# Fitting a nanobody to a tryptophan-bearing tail

The target's only tryptophan sits between two prolines, in a loop near the end of the chain. Just before it comes a run of glycines and aspartates, and nearby lies a helix with several nonpolar side chains. The target is a phage tail assembly chaperone-like domain-containing protein from Desulfovibrio, possibly just one domain of it, and the binder is a 125-residue nanobody. All structures and binding effects here were computed, and none was measured.

Target sequence: MAARASRLRAARDALLAATDKFMLADYPISSAELVEVKSYRQMLRDLPAQEGAPFDGGGDDTPWPAIPQL

Starting nanobody: QVQLQESGGGLVQAGGSLRLSCAASGRILSYAALGWFRQAPGKEREFVAAINLIGGSIKYVDSVKGRFTISRDNSKNTVYLEMNSLKPEDTAVYYCGARRTPGRRLLEVDSYDYWGQGTQVTVSS

In silico complex, binder last:
């Protein structure tokens, strides 16, 4: 059943949305910082396809990537 | 690196109110959750309140429910703790801690990656 999978995707999408601003062409972010943000976003996108998904549906047992220190 | 700065502490009479602030350094989202803890002399740091970025879930220790309110201002990268109906037993150094990952183990001091220097709250009778 997809309830946990749906919660995982919703939680992941919220984190992607919080970082969307850094993808704007005129956002004041360095090239090195942008690489870190892109890597973080890719790990988020890959999370639902990772072995063991949907884990606990976005809780503590979900292997969340760490938010970049910028 | 993330640096946290608490402010807003002070001396207040019982029944009074204070608002604590925790400002995170940096110009980008730098934490996934923030928790307030407090430490009275001779005691261990104990959980007070926390907020998660995902869904905005909020937790409080039972002794402060109804009196304290945690909130965030995303535009200022700041989390607040509004403390009302203060009691002498609320006297402590208040620390904010931050986590880089979301989760539900917000009560656990060891789950926090960064800490501020603390701000003193003293409630006199």
């Amino acid at each position: 059943m997809a309830a946990r999978a749906s919660r995982l995707r919703a939680a992941r999408d919220a984190l992607l949305a919080a970082t969307d601003k850094f993808m704007l062409a005129d956002y004041p972010i360095s090239s090195a910082e942008l690489v870190e943000v892109k890597s973080y976003r890719q790990m988020l996108r890959d999370l639902p396809a990772q072995e063991g998904a949907p884990f606990d549906g976005g809780g503590d047992d979900t292997p969340w990537p760490a938010i970049p220190q910028l | 690196q993330v640096q946290l700065q608490e402010s807003g502490g002070g001396l207040v009479q019982a029944g009074g109110s204070l608002r604590l602030s925790c400002a995170a350094s940096g110009r980008i989202l730098s934490y996934a959750a923030l928790g307030w803890f407090r430490q009275a002399p001779g005691k261990e740091r104990e959980f007070v309140a926390a907020i998660n970025l995902i869904g905005g879930s909020i937790k409080y220790v039972d002794s402060v429910k109804g009196r304290f309110t945690i909130s965030r201002d995303n535009s200022k990268n700041t989390v607040y703790l509004e403390m009302n109906s203060l009691k002498p037993e609320d006297t402590a150094v208040y620390y904010c801690g931050a986590r880089r990952t979301p989760g539900r183990r917000l009560l656990e001091v060891d789950s926090y990656d960064y800490w501020g220097q603390g701000t003193q709250v003293t409630v006199s009778s």

Residues are numbered sequentially along each chain, without an antibody numbering scheme. A script chose the edits, always in the binder, and applied them to the template, meaning the best design up to that point.

## CDR1 and the helix face

The first design changed Ile28 to Ala and Ser30 to Gly. Ile28 had rested on target Phe22, while Ser30 grazed target Ile67. Following these edits, predicted binding was enhanced, and this design became the template. Ala28 only brushed target Leu70, and Gly30 still grazed Ile67, but binder Leu29 gained contacts with target Phe22, Tyr40 and Pro68. Trimming its neighbours may have let the leucine settle into this nonpolar patch.

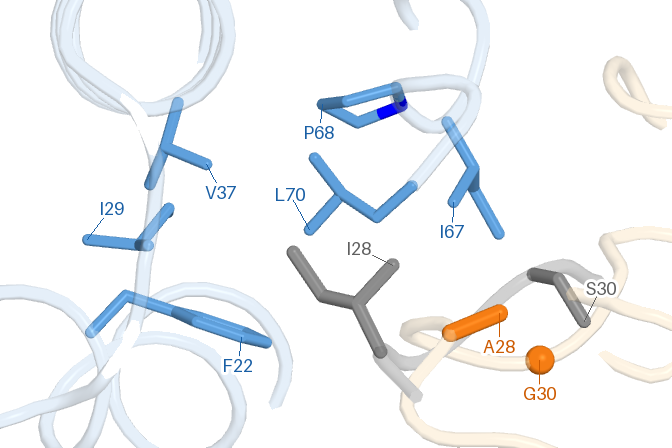
Ile28 to Ala and Ser30 to Gly near target Phe22, Ile67 and Leu70, with old side chains gray, new ones orange and target residues blue. In every panel, a dashed line is a polar contact in that particular model; the text follows the consensus of the predictions, so the two can differ.

## CDR3 and the target's tail

In CDR3, Tyr114 lay against target Gln69 and hydrogen-bonded to it. Tyr114 to Phe: no change in predicted binding, so the template stayed. The ring kept its place on Gln69 without the hydrogen bond, which suggests that the hydroxyl added little.

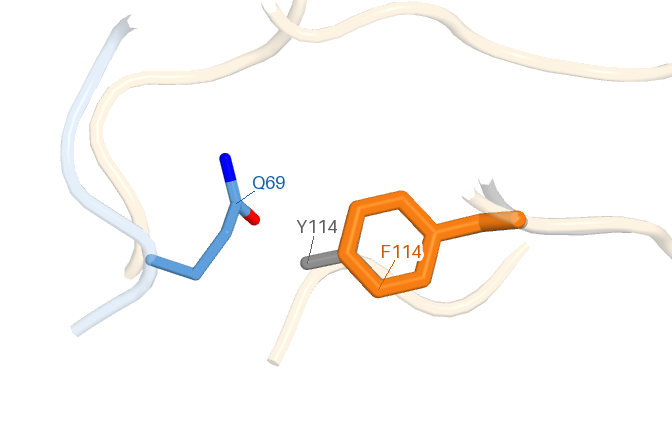
Tyr114 to Phe beside target Gln69.

Next came Gly103 to Arg, at a position that just reached target Asp60. The variant was predicted to perform far worse than the template, and it had no reliable pose. A positive charge near an aspartate looks attractive, but the loop may have needed glycine's small size or flexibility.

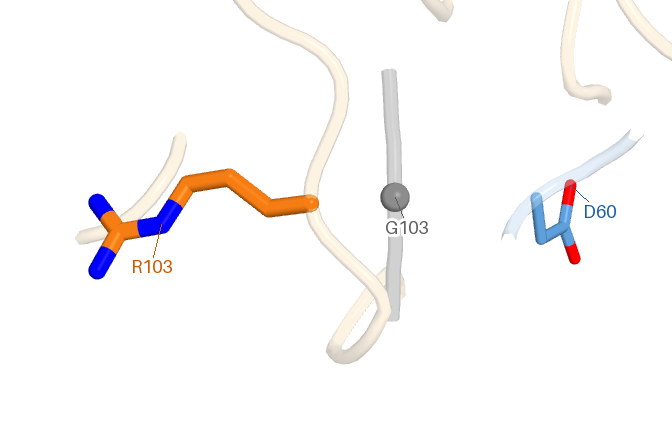
Gly103 to Arg near target Asp60.

Arg104 to Thr was paired with Tyr114 to Asp. The arginine had formed a salt bridge with target Asp61, and the tyrosine had sat on Gln69. With the template as the baseline, the pair lowered predicted affinity and left the pose uncertain. Losing the positive charge, losing the ring, or both could account for that.

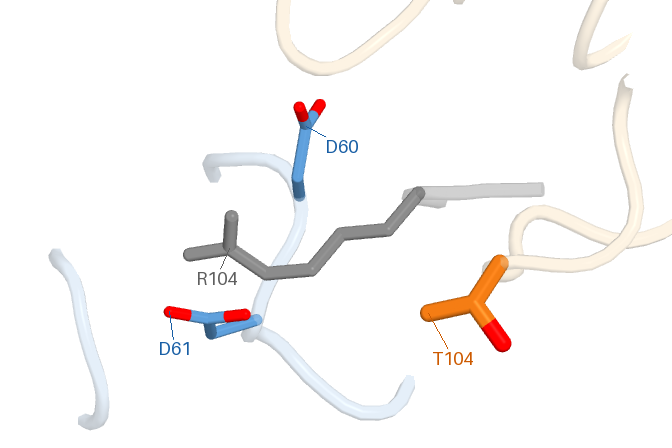
Arg104 to Thr near target Asp60 and Asp61.

Another design combined Ala32 to Pro, in CDR1, with Tyr112 to Ile. Ala32 had skimmed target Ile67, and Tyr112 had no lasting contact with the target. With these edits, the modelled hold on the target loosened, and no dependable pose emerged. The old contacts do not explain the loss, though either edit could have reshaped a loop.

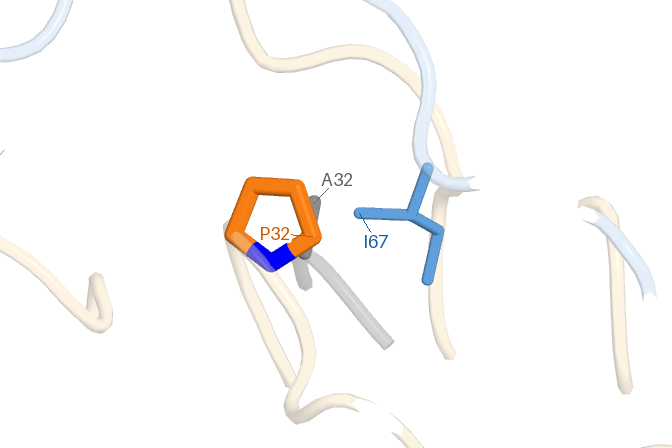
Ala32 to Pro beside target Ile67.

Gly103 to Ala put a methyl group at the position grazing target Asp60. Following this edit, predicted binding was reduced. The light contact with Asp60 remained. Since both a small and a large side chain did worse than glycine, the backbone here probably needed a shape that glycine adopts most easily.

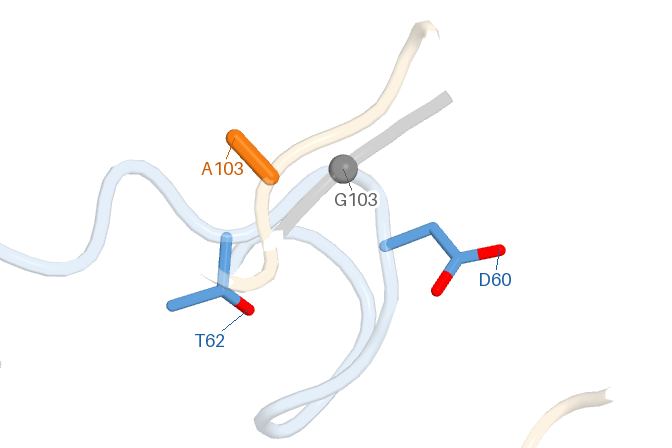
Gly103 to Ala near target Asp60 and Thr62.

## Around target Gln69

Binder Arg27 had made a salt bridge with target Glu33 and a hydrogen bond to the backbone of target Pro28, while Tyr114 bonded to and lay on Gln69. Arg27 to Leu with Tyr114 to Phe: a better predicted binder, and the new template. Leu27 and Phe114 both pressed against Gln69, and binder Leu29 picked up target Ala18 while losing Tyr40. Phe114 alone had been neutral, so the gain probably came from position 27, where close packing on the tail seemed worth more than the polar contacts it replaced.

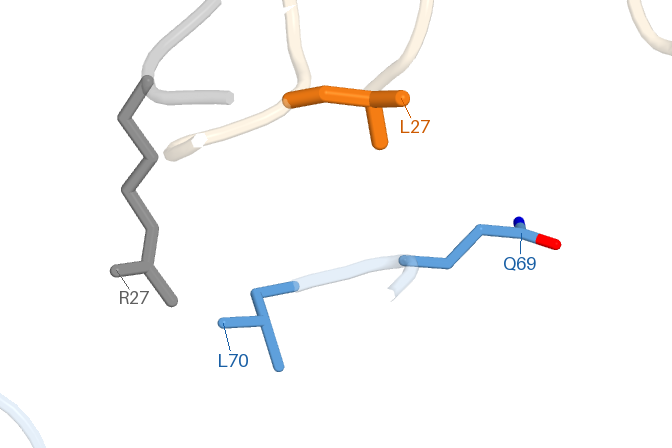
Arg27 to Leu near target Gln69 and Leu70, with the old binder laid onto the new pose.

Phe114 to His altered the ring resting on target Gln69. This variant was predicted to perform worse than the template. Histidine hardly reached Gln69, so its smaller, more polar ring apparently covered the glutamine less well than Phe or Tyr did.

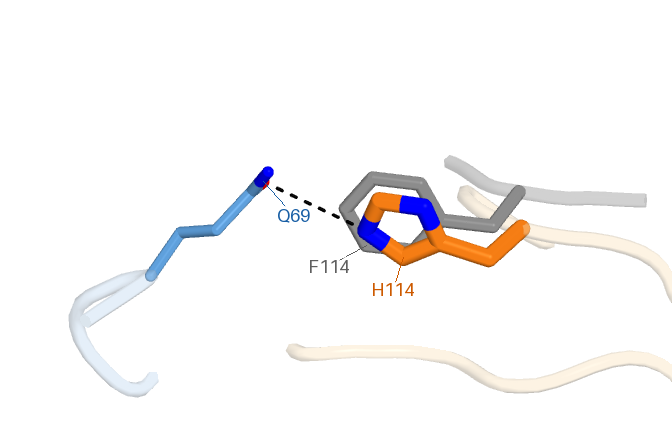
Phe114 to His beside target Gln69.

Four edits then came together: Leu27 to Arg, Ala28 to Thr, Thr101 to Ser and Phe114 to Tyr. Leu27 and Phe114 had lain on target Gln69, Ala28 had made a backbone hydrogen bond with Leu70, and Thr101 had brushed Trp64 and Ala66. Relative to the template, the set lowered predicted affinity sharply. Arg27 returned to target Glu33 and Tyr114 regained its hydrogen bond, but Thr28 only grazed target Lys21, Ser101 only grazed Ala66, and Leu29 lost Ala18. CDR1 seemed to have slipped off the tail, though no single edit could be blamed.

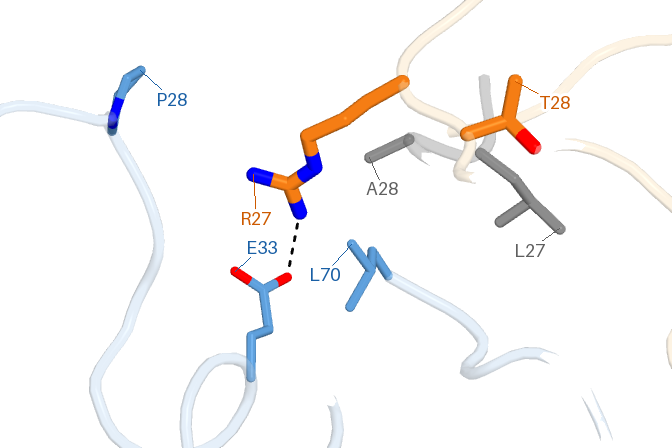
Leu27 to Arg and Ala28 to Thr with target Pro28, Glu33 and Leu70, the old binder laid onto the new pose.

Arg100 to Lys affected a residue that lay along target Ala66 and Gln69 and hydrogen-bonded to the Ile67 backbone through both its own backbone and its side chain. With this edit, the predicted hold loosened. Lysine kept the backbone pairing and the Gln69 contact, but lost Ala66 and the other hydrogen bond. The charge was unchanged, so arginine's broad guanidinium group was probably what mattered.

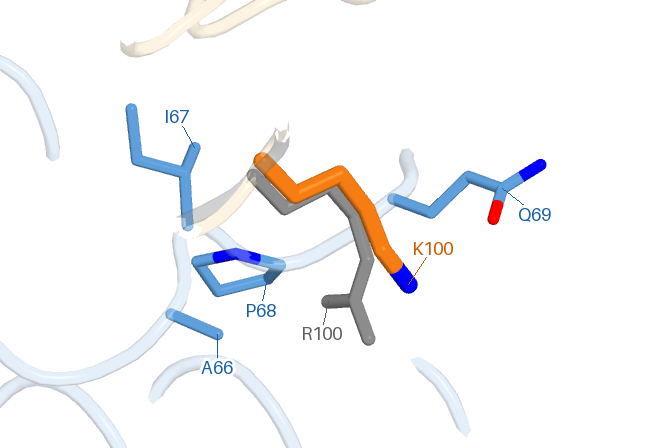
Arg100 to Lys along target Ala66, Ile67, Pro68 and Gln69.

Leu27 to Met changed another side chain lying on target Gln69. Following the edit, predicted binding was enhanced, and Met27 joined the template. Methionine kept Gln69 and also reached target Ile67. Its longer, unbranched chain likely followed the tail's surface more closely.

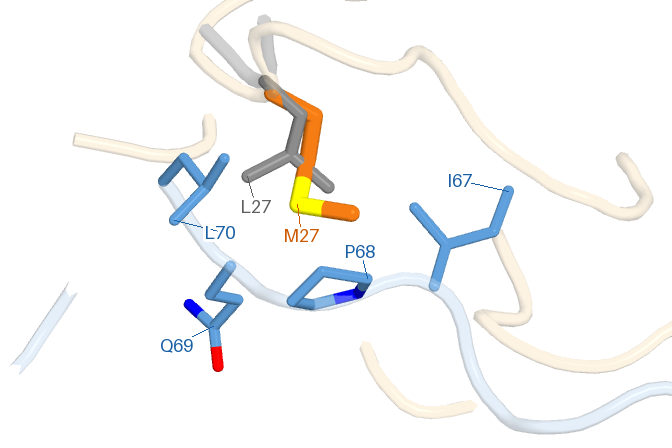
Leu27 to Met beside target Ile67 and Gln69.

## The nonpolar pocket and the surrounding loops

By now binder Leu29 nestled among target Ala18, Thr19, Phe22, Ile67, Pro68 and Leu70. In CDR3, Thr101 rested on Ala66, Gly103 grazed Asp60, and Arg104 lay on Asp60 and Asp61, forming a salt bridge with the latter. Leu29 to Tyr, Thr101 to Ile, Gly103 to Arg and Arg104 to Lys: a much worse predicted binder, with no trustworthy pose. Tyrosine may have overfilled the pocket, but Arg103 had already been very damaging alone, so this said little about the other edits.

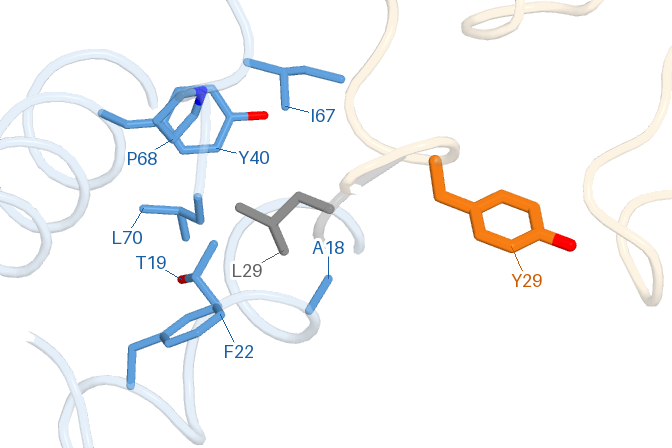
Leu29 to Tyr among target Ala18, Phe22, Ile67 and Leu70, with the variant laid onto the earlier design's pose.

Leu34 to Met involved a residue with no persistent target contact. The variant was predicted to perform worse than the template. Methionine made no such contact either, so the interface offered no explanation.

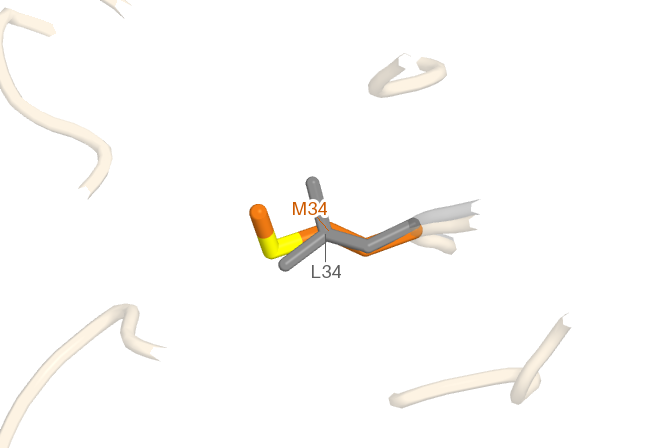
Leu34 to Met, with no target residue close enough to be drawn.

The next design carried Ala28 to Val, Gly55 to Ala, Ser57 to Ile and Gly103 to Ala. Ala28 had brushed target Phe22 and Leu70, and the glycines had skimmed Gly58 and Asp60, respectively. Ser57, in CDR2, had hydrogen-bonded to Asp60. Measured against the template only in prediction, affinity fell steeply. Val28 settled on target Leu70, Ala55 grazed Gly58 and Gly59, and Ala103 still grazed Asp60. Ile57 lay on Gly59 and Asp60 without the hydrogen bond. A greasy side chain against a carboxylate plausibly added to the cost already seen for Ala103.

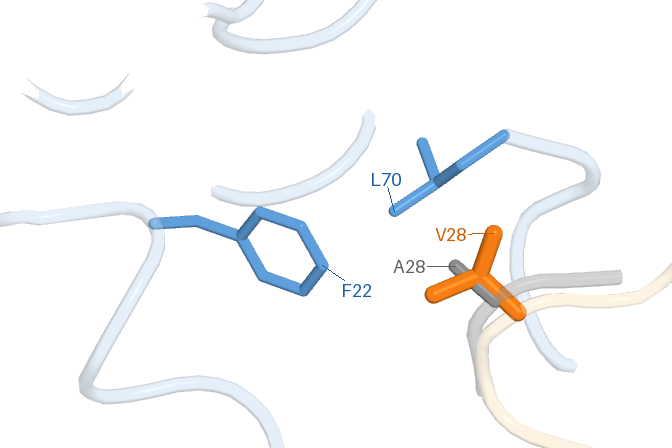
Ala28 to Val near target Phe22 and Leu70.

Tyr31 to His and Leu34 to Met were then combined with Pro102 to Ala and Arg105 to Gly. Tyr31 had grazed target Ile67, Pro102 had rested on Trp64, and the other two had no regular contact. With these edits, the modelled hold tightened, and the design became the template. His31 still grazed Ile67, Ala102 only brushed Trp64, and Met34 and Gly105 stayed clear of the target. Binder Ala32 gained a contact with Ile67, perhaps because the loops had shifted. The contacts explain little more, and Met34 had been unfavorable alone.

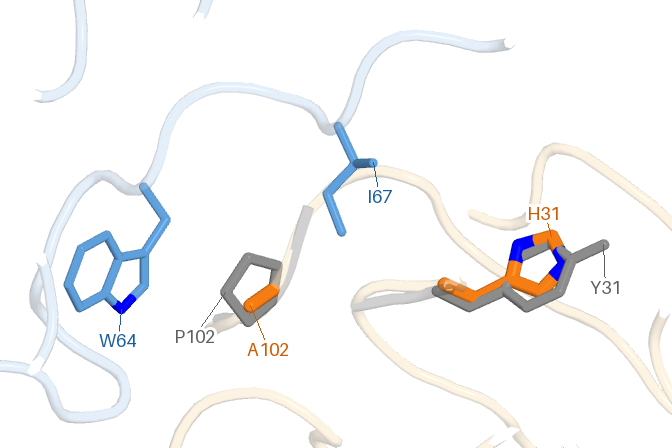
Pro102 to Ala and Tyr31 to His near target Trp64 and Ile67.

## Along the tail, from Ala66 to Gln69

Met27 to Arg came with Phe114 to Trp. Both old residues had lain on target Gln69, and Met27 also on Ile67. Following these edits, predicted binding was greatly reduced. Both new residues touched Gln69, and Arg27 hydrogen-bonded to the backbone of target Pro68 but did not pack against Ile67. Binder Ala28 gained Phe22 and Arg100 gained Gln69, while framework Val2 lost Gln69. The result fitted a preference for a nonpolar residue at 27, although the bulkier tryptophan may have contributed.

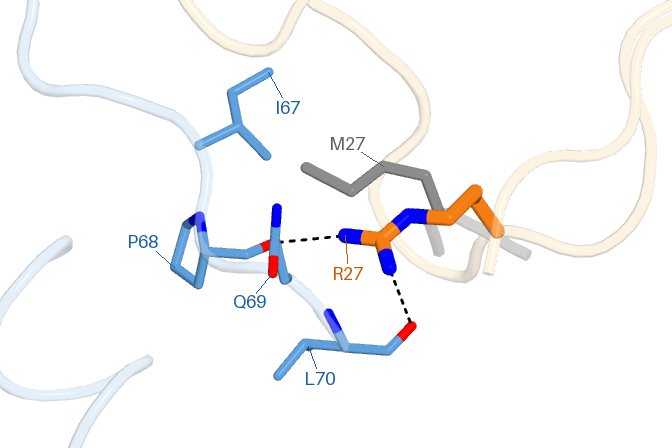
Met27 to Arg beside target Ile67, Pro68 and Gln69.

Arg100 had been resting on target Ala66 and bonding to the Ile67 backbone, with Gly103 just reaching Asp60. Arg100 to Tyr with Gly103 to Val: a far worse predicted binder, whose pose could not be settled. Both positions had already resisted milder edits, so either could have been responsible.

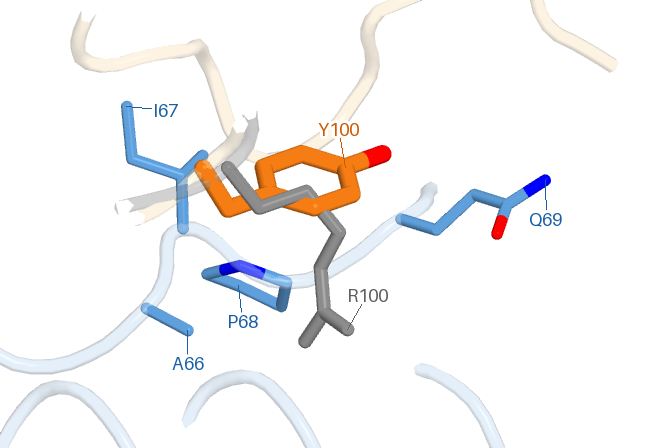
Arg100 to Tyr along target Ala66 to Gln69, with the variant laid onto the earlier design's pose.

## What this target wants from a binder

The best design carried Met27, Ala28, Gly30, His31, Met34, Ala102, Gly105 and Phe114. It was predicted to bind far better than the start, with moderate confidence in the modelled interface.

Final nanobody: QVQLQESGGGLVQAGGSLRLSCAASGMALGHAAMGWFRQAPGKEREFVAAINLIGGSIKYVDSVKGRFTISRDNSKNTVYLEMNSLKPEDTAVYYCGARRTAGRGLLEVDSYDFWGQGTQVTVSS

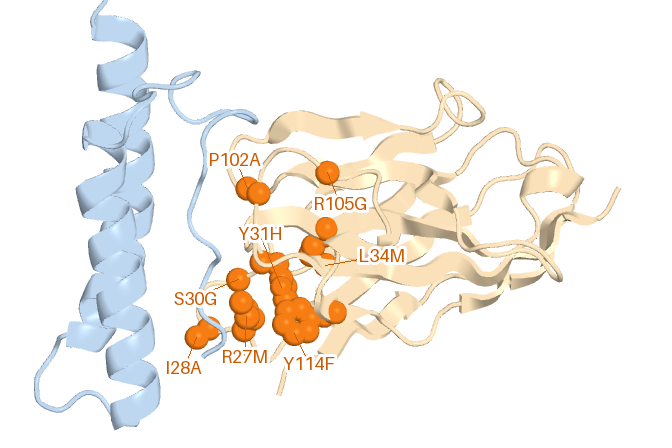
The whole final complex, target pale blue and binder pale orange, with side chains that differ from the start as orange spheres.

The predictions favored nonpolar packing where the target's helix met its tail. Binder Leu29 filled that pocket, with small neighbours at 28 and 30, while the unedited Ile54 covered target Leu15 and Trp64. Along the tail, they favored a flexible nonpolar chain at 27, Met over Leu, and Phe or Tyr at 114 against Gln69. Arg100 gripped the target's Ile67 backbone in a way lysine did not match.

At the acidic loop, the best model kept polar partners: binder Asn52 and Ser57 for target Asp60, and Arg104 for Asp61, though none was tested alone. The predictions argued against any of the side chains tried in place of Gly103, and against Lys at 100 or His at 114. More tentatively, since the evidence came from combined edits, they disfavored Arg at 27 and extra bulk at 28 or 29.